Side-chain edits in an antibody Fv designed against a HicA toxin

The target is a bacterial HicA family toxin from a type II toxin-antitoxin system.

Target sequence: MPVTYDQFRQVLRKLGYELVRSRKHETWRLKLPDGTERTVRVSHQHGRDIPPPIFAEMLRQAGMTRDEFERWRRDP

Starting Fv, numbered sequentially along each chain: VH: QVQLVQSGAEVKKPGSSVKVSCKASGYGALLRPISWVRQAPGQGLEWIGGISPLLNTANYNAKFQGRVTITVDKSTTTAYMELSSLRSEDTAVYFCARSDYYFRFGALDVWGQGTTVTVSS VL: DIQMTQSPSSLSASVGDRVTITCKASQSISDKLAWYQQKPGKAPKFLIYAASNLYSGVPDRFSGSGSGTDFTLTISSLQPEDFATYFCQQYDYSPLTFGQGTKLEIK

Predicted complex (target, then binder):
């Protein structure tokens, strides 16, 4: 099932990511408890499906598998 | 929803240790970090530390470094906080509480009922 | 560590009053501030996150505002069940730290 940019943003928020820049594209940053950081770049698009190659790259940047993404998407 | 149920009250002597449990139940019961917070009688709230089950890491307030160990048993969905070398000033109600984030410690949206620990000779 | 300073430490008010409690952080915490209500012998109850967002089930007479270092909790029309101690908490930096509390008493 396709995933929208807004659905990906919702998962990022649940994980603790914050939007820190919104120029050419959005940069979402997660400060982990050990002091390290992860970043994910997200297109400014809303409500549109993420193309499969872009989705795979966003998952890689977030350090998660598709199964992990789906689990967190379903968590209330 | 998720509920946190803590072990019962404890009376301890100075120099001993206490281990408080925090059982999480409900869907997704131990996915989010669990924090431990204490409240001495008539006092405010103090963060002791917490554990992220997804990152398998614990973090501590430096004030308690060397005396506290926070662990999780995923098979029983139970978090534990052990405080050693107890002193009278450790007398407090100890709460576990769940973070509203998955990968960092955030606001505390679900709280256990609290466990009273009394340290006296 | 980030110090959180609440004002006032206590106040008395009547049912129907508008009540304002402030919380000041020793450095910017952006909007990473929560508010809790605590009644004697009970665990804190979650009210507000991200400075201004009401948690599910919290009455809309509660509101929060602020960003950076200065934050406010407002109860627009005080009800009998609102007499409690209120705490703010920052969650931008480790260790998590709380304000010292504001006790709200019936006049």
């Amino acid at each position: 099932m396709p995933v929208t940019y807004d659905q990906f943003r919702q998962v990022l928020r649940k994980l603790g990511y914050e939007l820190v820049r919104s120029r050419k594209h959005e940069t979402w940053r997660l400060k982990l408890p050990d002091g390290t950081e992860r970043t994910v770049r997200v297109s400014h698009q809303h409500g549109r499906d993420i193309p499969p190659p872009i989705f795979a790259e966003m998952l890689r940047q977030a350090g998660m598998t598709r199964d992990e993404f789906e689990r967190w998407r379903r968590d209330p | 929803q998720v509920q946190l149920v803590q072990s019962g009250a404890e009376v301890k002597k100075p120099g001993s240790s206490v281990k408080v449990s925090c059982k999480a139940s409900g869907y997704g019961a131990l996915l989010r970090p669990i924090s431990w917070v204490r409240q001495a009688p008539g006092q405010g709230l103090e963060w002791i530390g917490g554990i992220s089950p997804l990152l398998n890491t614990a973090n501590y307030n430096a004030k308690f470094q060397g005396r506290v160990t926070i662990t999780v048993d995923k098979s029983t969905t139970t978090a534990y906080m052990e405080l050693s070398s107890l002193r009278s000033e450790d007398t407090a109600v100890y709460f576990c509480a769940r973070s509203d984030y998955y990968f960092r410690f955030g606001a505390l949206d679900v709280w256990g009922q609290g466990t009273t620990v009394t340290v006296s000779s | 560590d980030i110090q959180m300073t609440q004002s006032p430490s206590s106040l008395s008010a009547s049912v129907g009053d508008r009540v304002t409690i402030t919380c000041k952080a020793s450095q910017s915490i952006s909007d990473k501030l929560a508010w809790y209500q605590q009644k004697p012998g009970k665990a804190p109850k979650f009210l507000i996150y991200a400075a201004s967002n009401l948690y599910s089930g919290v009455p809309d007479r509660f509101s929060g505002s602020g960003s950076g270092t200065d934050f406010t909790l407002t109860i627009s029309s005080l009800q009998p069940e609102d007499f409690a101690t209120y705490f703010c908490q920052q969650y931008d930096y480790s260790p998590l730290t709380f304000g010292q509390g504001t006790k709200l008493e019936i006049k």

Every structure and binding outcome here is predicted, and none has been measured.

VH Arg32, in CDR-H1, forms a salt bridge with target Asp75. What does VH p.Arg32Tyr do? By the model, this candidate is less likely to bind than the starting design, which remains the parent, the best design so far and the basis for the next edit. The tyrosine cannot be placed reliably, but a neutral ring would give up the charge pairing with Asp75.

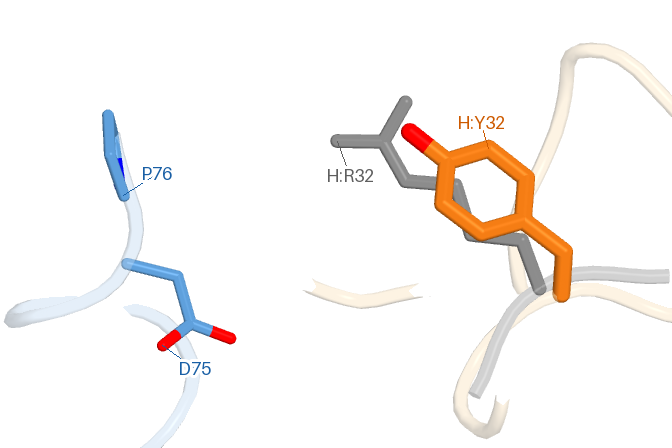
VH p.Arg32Tyr beside target Asp75 and Pro76, with the old side chain gray, the new one orange and target residues blue. Throughout, dashed lines are the polar contacts of just the one model drawn; the description keeps to bonds found in a majority of the models.

In CDR-H3, VH Arg104 lies against target Gly16 and Leu30 and pairs with Glu18. How does VH p.Arg104Gln compare? Binding is predicted to be less likely, so arginine stays. The glutamine's position is uncertain. It is both shorter and uncharged, and either reduced packing or weaker attraction could be responsible.

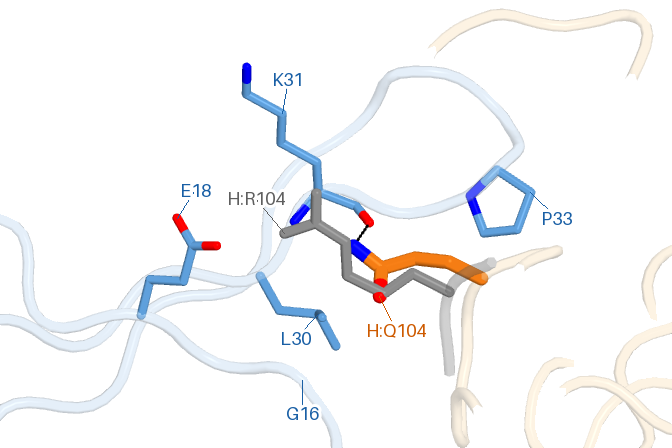
VH p.Arg104Gln with target Gly16, Glu18 and Leu30.

What follows from VH p.Asn59Glu, where the CDR-H2 asparagine touches target Pro33 and hydrogen-bonds to its backbone? The model rates the candidate less likely to bind, and the edit is dropped. No dependable pose emerges. A plausible cause is that a charged glutamate, unlike an amide, cannot donate a hydrogen bond to the proline's carbonyl.

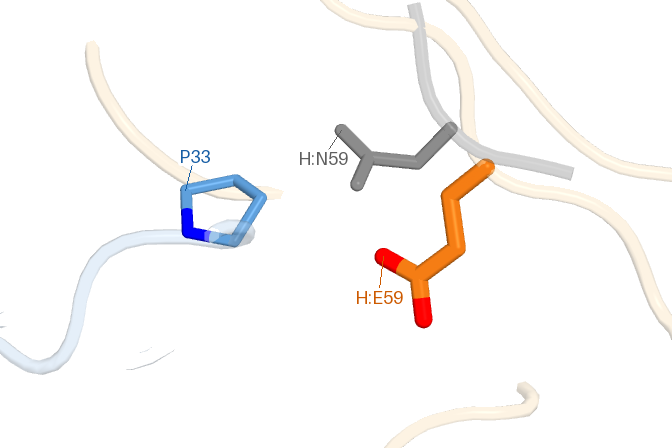
VH p.Asn59Glu beside target Pro33.

VH Leu54, also in CDR-H2, rests against target Trp72. What is the effect of VH p.Leu54Tyr? The candidate is about as likely to bind as the parent, by the model, and leucine is retained. Tyrosine still meets Trp72, touches target Glu68, and hydrogen-bonds to Glu68 and the backbone of Gly63. These bonds may only repay the cost of taking polar groups out of water.

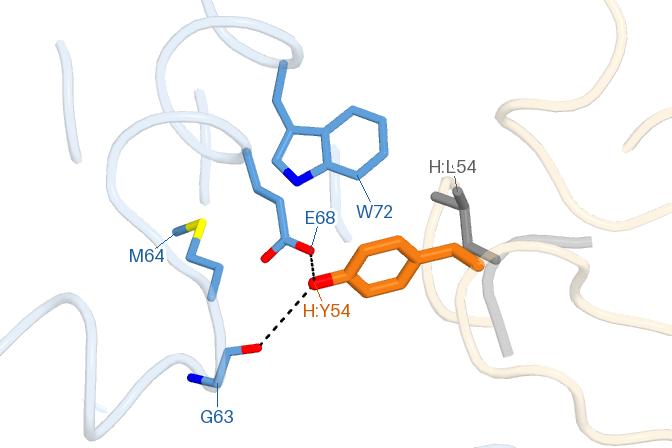
VH p.Leu54Tyr with target Gly63, Glu68 and Trp72.

VH Tyr101 in CDR-H3 lies against target Gly16. How does VH p.Tyr101Asp fare? It comes out less likely to bind in the prediction and is set aside. The aspartate has no trustworthy placement. Glycine leaves the backbone accessible, and a broad ring probably covers that surface better than a small, strongly hydrated acid.

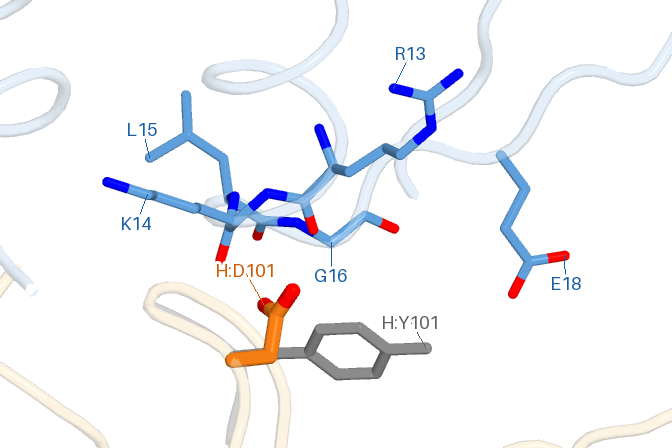
VH p.Tyr101Asp laid onto the parent's pose, with target Lys14, Leu15 and Gly16.

VH Leu31, in CDR-H1, has no consistent contact with the target. What happens with VH p.Leu31Glu? The model finds this candidate more likely to bind, and it becomes the parent. The glutamate lies along target Arg71 and forms a salt bridge with it, while VH Tyr102 stops packing against target Asp75 but keeps its hydrogen bond there. The gain likely comes from giving an unused position an oppositely charged partner.

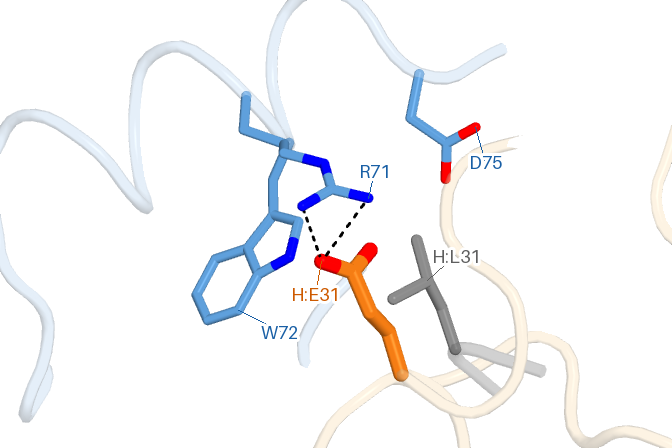
VH p.Leu31Glu with target Arg71, Trp72 and Asp75.

VH Tyr102 in CDR-H3 nestles against target Lys14, Leu15 and Trp72, with a backbone-to-backbone hydrogen bond to Lys14 and another hydrogen bond to Asp75. What does VH p.Tyr102Lys bring? Predicted binding becomes far less likely, and the parent stands. The lysine's contacts cannot be established. Although it could in principle pair with Asp75, a flexible charged chain presumably cannot fill the ring's place among these neighbours.

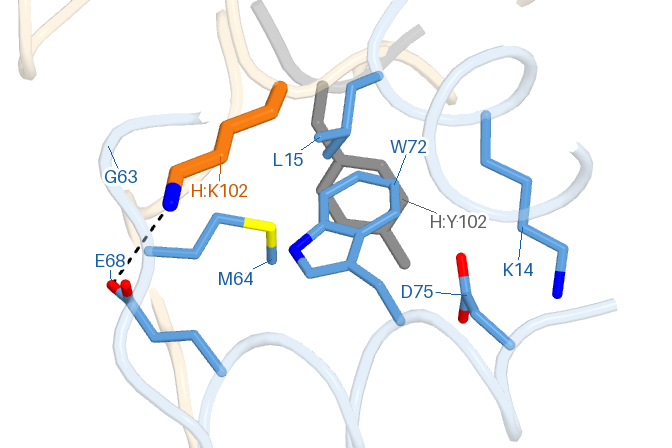
VH p.Tyr102Lys with target Lys14, Leu15, Trp72 and Asp75.

Next along the loop, VH Phe103 touches target Leu15, Leu30 and Trp72, and its backbone hydrogen-bonds to that of Leu15. Where does VH p.Phe103Leu leave the design? It is more likely to bind, by the model, and the edit is carried forward. Leucine keeps the backbone bond and the contacts with Leu15 and Leu30 but no longer reaches Trp72. Meanwhile, VH Leu55 settles against target Pro33, and VH Thr57 against target Pro33 and Asp34. A smaller hydrophobic side chain may let CDR-H2 sit closer to that target loop.

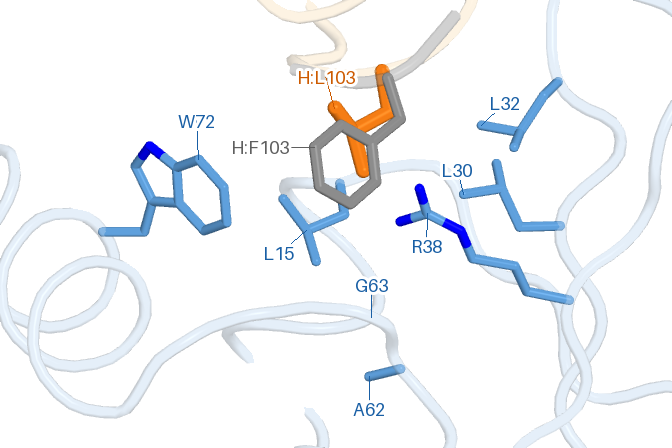
VH p.Phe103Leu with target Leu15, Leu30 and Trp72.

VH Gly28 in CDR-H1 only grazes target Arg71. What comes of VH p.Gly28Ile? The modelled likelihood of binding is essentially unchanged, so glycine stays. Isoleucine finds no lasting partner, and VH Thr57 loses its contacts with target Pro33 and Asp34. The added bulk seems to contribute nothing to the interface.

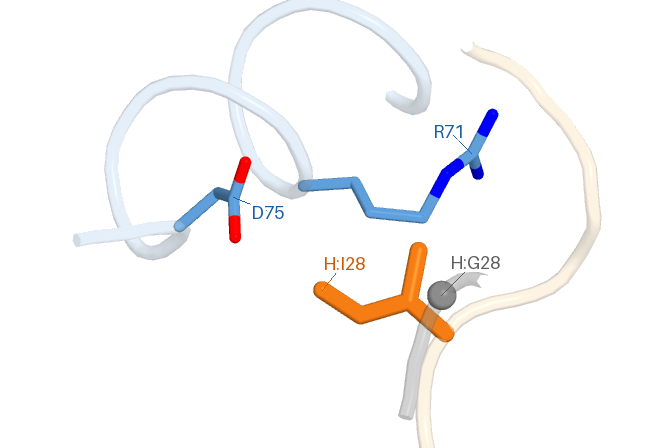
VH p.Gly28Ile with target Arg71 and Asp75.

How does the design respond to VH p.Ser52Ile, at a CDR-H2 serine with no regular target contact? The model makes it neither more nor less likely to bind to any clear degree, and the parent is kept. Isoleucine reaches target Pro33, but VH Thr57 leaves Pro33 and Asp34, and VH Asn59 loses its hydrogen bond to the Pro33 backbone. The branched side chain appears to gain its contact at its neighbours' expense.

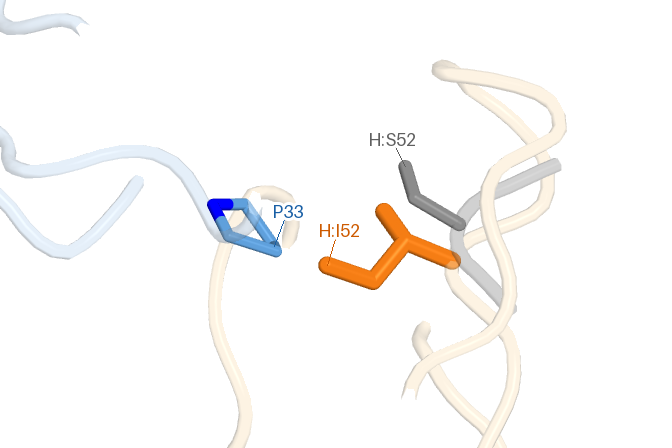
VH p.Ser52Ile beside target Pro33.

In the current parent, VH Tyr101 covers target Leu15 as well as Gly16. What about VH p.Tyr101Glu? This candidate is far less likely to bind, according to the model, and tyrosine remains. No reliable arrangement is found for the glutamate. Together with the aspartate result, this suggests that the site favors a ring, disfavors negative charge, or both.

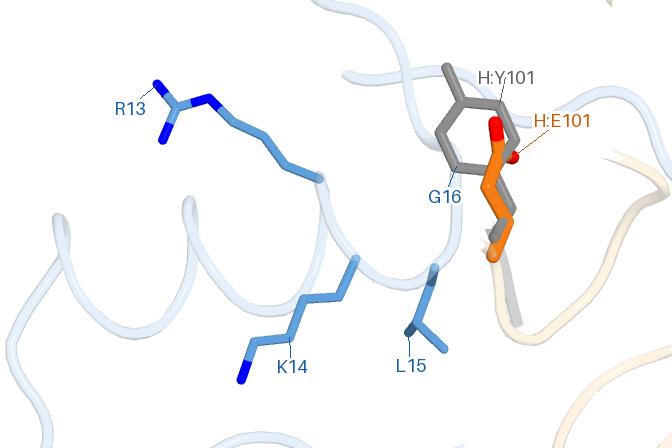
VH p.Tyr101Glu with target Arg13, Lys14, Leu15 and Gly16.

VH Ser52 still lacks a steady partner on the target. What does VH p.Ser52Ala do? By the model, binding is more likely, and this candidate takes over as parent. Alanine just brushes target Pro33, while target Glu18 loses its salt bridge with VH Arg104 and its packing against VL Lys32. These contacts do not explain the gain. Possibly a small nonpolar group suits the space beside the proline without isoleucine's crowding.

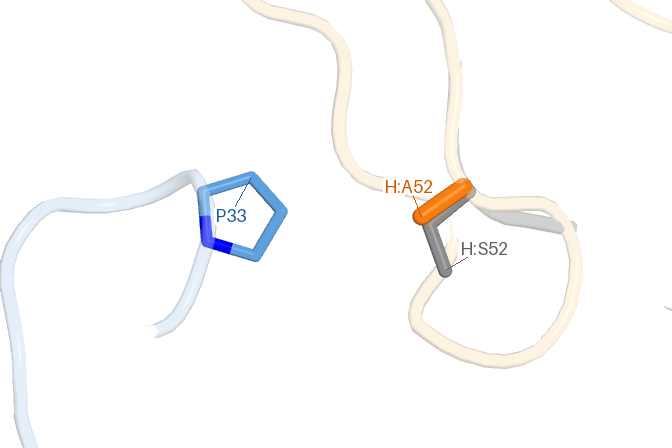
VH p.Ser52Ala beside target Pro33.

VH Tyr102 retains its hydrogen bonds to target Lys14 and Asp75 and its packing against Lys14, Leu15 and Trp72. How does VH p.Tyr102Ser turn out? The prediction makes it far less likely to bind, and it is not kept. Serine preserves the backbone bond and still touches Leu15 and Trp72, but loses the Lys14 packing and the Asp75 bond. Since lysine also fared badly, the site probably needs tyrosine's combination of a large ring and a far-reaching hydroxyl.

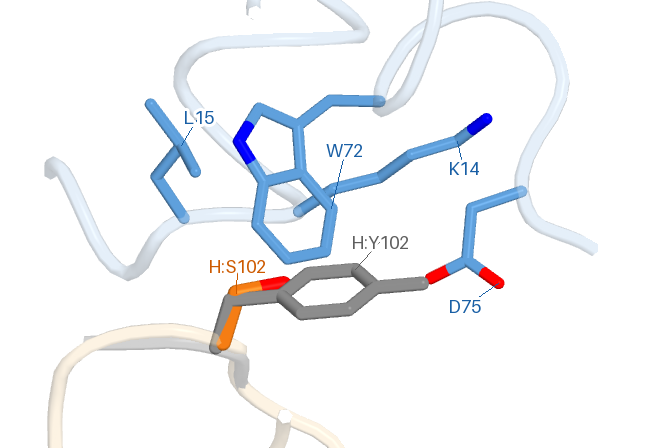
VH p.Tyr102Ser with target Lys14, Leu15, Trp72 and Asp75.

With VH Gly28 still in glancing contact with target Arg71, what follows from VH p.Gly28Leu? Candidate and parent are about equally likely to bind in the model, so the parent holds. Leucine leans on Arg71 as VH Tyr27 loses its own contact there, and VH Glu31 gains a hydrogen bond to target Trp72. This looks like an exchange of contacts with little net value.

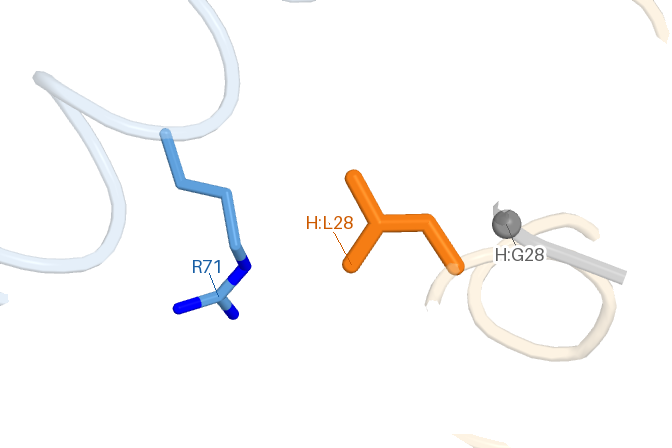
VH p.Gly28Leu beside target Arg71.

VH Leu55 in CDR-H2 sits against target Pro33. What is the result of VH p.Leu55Glu? The model judges binding less likely, and leucine stays. Glutamate instead touches target Leu32 and forms a salt bridge with Arg38, and VL Lys32 regains its packing against target Glu18. The new charge pair apparently fails to make up for the lost nonpolar contact with the proline and the cost of partly burying an acid.

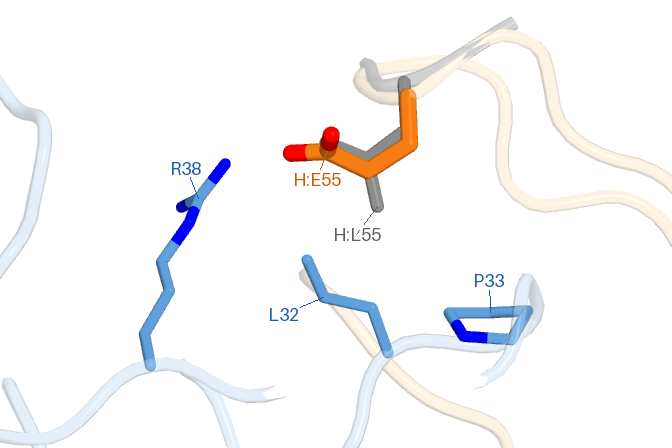
VH p.Leu55Glu with target Leu32, Pro33 and Arg38.

VL Asp92, in CDR-L3, lies near target Glu18, which carries the same charge. How does VL p.Asp92Lys compare with the parent? It is more likely to bind, by the model, and the edit is kept. Lysine forms a salt bridge with Glu18, and VL Lys32 packs against that glutamate again, though VH Tyr27 loses contact with target Arg71. Turning repulsion into attraction is the likely explanation.

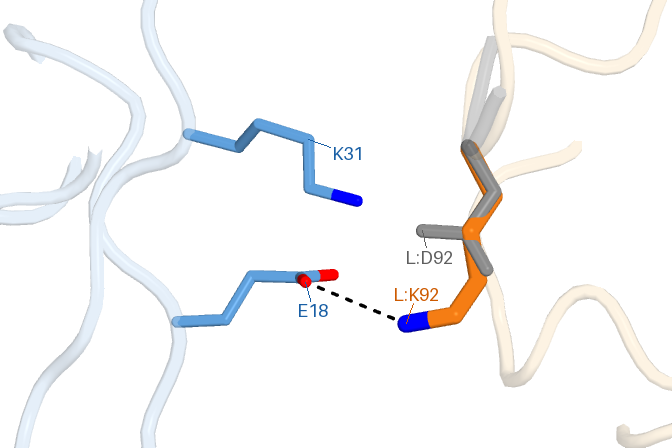
VL p.Asp92Lys with target Glu18 and Lys31.

The best design of the series combines VH p.Leu31Glu, VH p.Ser52Ala, VH p.Phe103Leu and VL p.Asp92Lys. By the model, it is far more likely to bind than the starting design, and its interface is predicted with confidence.

Final Fv: VH: QVQLVQSGAEVKKPGSSVKVSCKASGYGALERPISWVRQAPGQGLEWIGGIAPLLNTANYNAKFQGRVTITVDKSTTTAYMELSSLRSEDTAVYFCARSDYYLRFGALDVWGQGTTVTVSS VL: DIQMTQSPSSLSASVGDRVTITCKASQSISDKLAWYQQKPGKAPKFLIYAASNLYSGVPDRFSGSGSGTDFTLTISSLQPEDFATYFCQQYKYSPLTFGQGTKLEIK

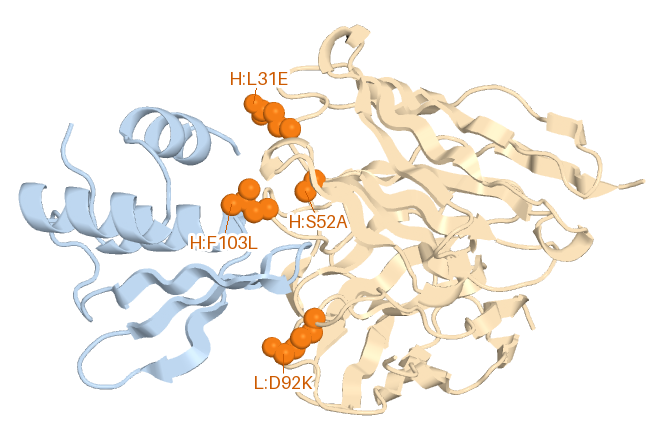
The whole final complex, with the target pale blue, the binder pale orange and side chains that differ from the start as orange spheres.

The predictions favor an interface built around CDR-H3, whose backbone at VH positions 102 and 103 hydrogen-bonds to target Lys14 and Leu15. Among the residues tried, they prefer tyrosine at VH 101 and 102, leucine at VH 103 and arginine at VH 104. That arginine ends up against target Gly16 and Leu30 without its salt bridge, so its length may matter as well as its charge.

Around target Pro33, they favor a small alanine at VH 52, a nonpolar leucine at VH 55 and a hydrogen-bond donor at VH 59. On the flanks they reward complementary charges: VH Glu31 for target Arg71, VL Lys92 alongside VL Lys32 for target Glu18, and arginine over tyrosine at VH 32, which initially pairs with target Asp75.

They disfavor acids at VH 55, 59 and 101 and at VL 92, and strongly disfavor lysine or serine in place of VH Tyr102. Larger side chains at VH 28 and 54 are tolerated but bring no predicted gain, even when they add contacts.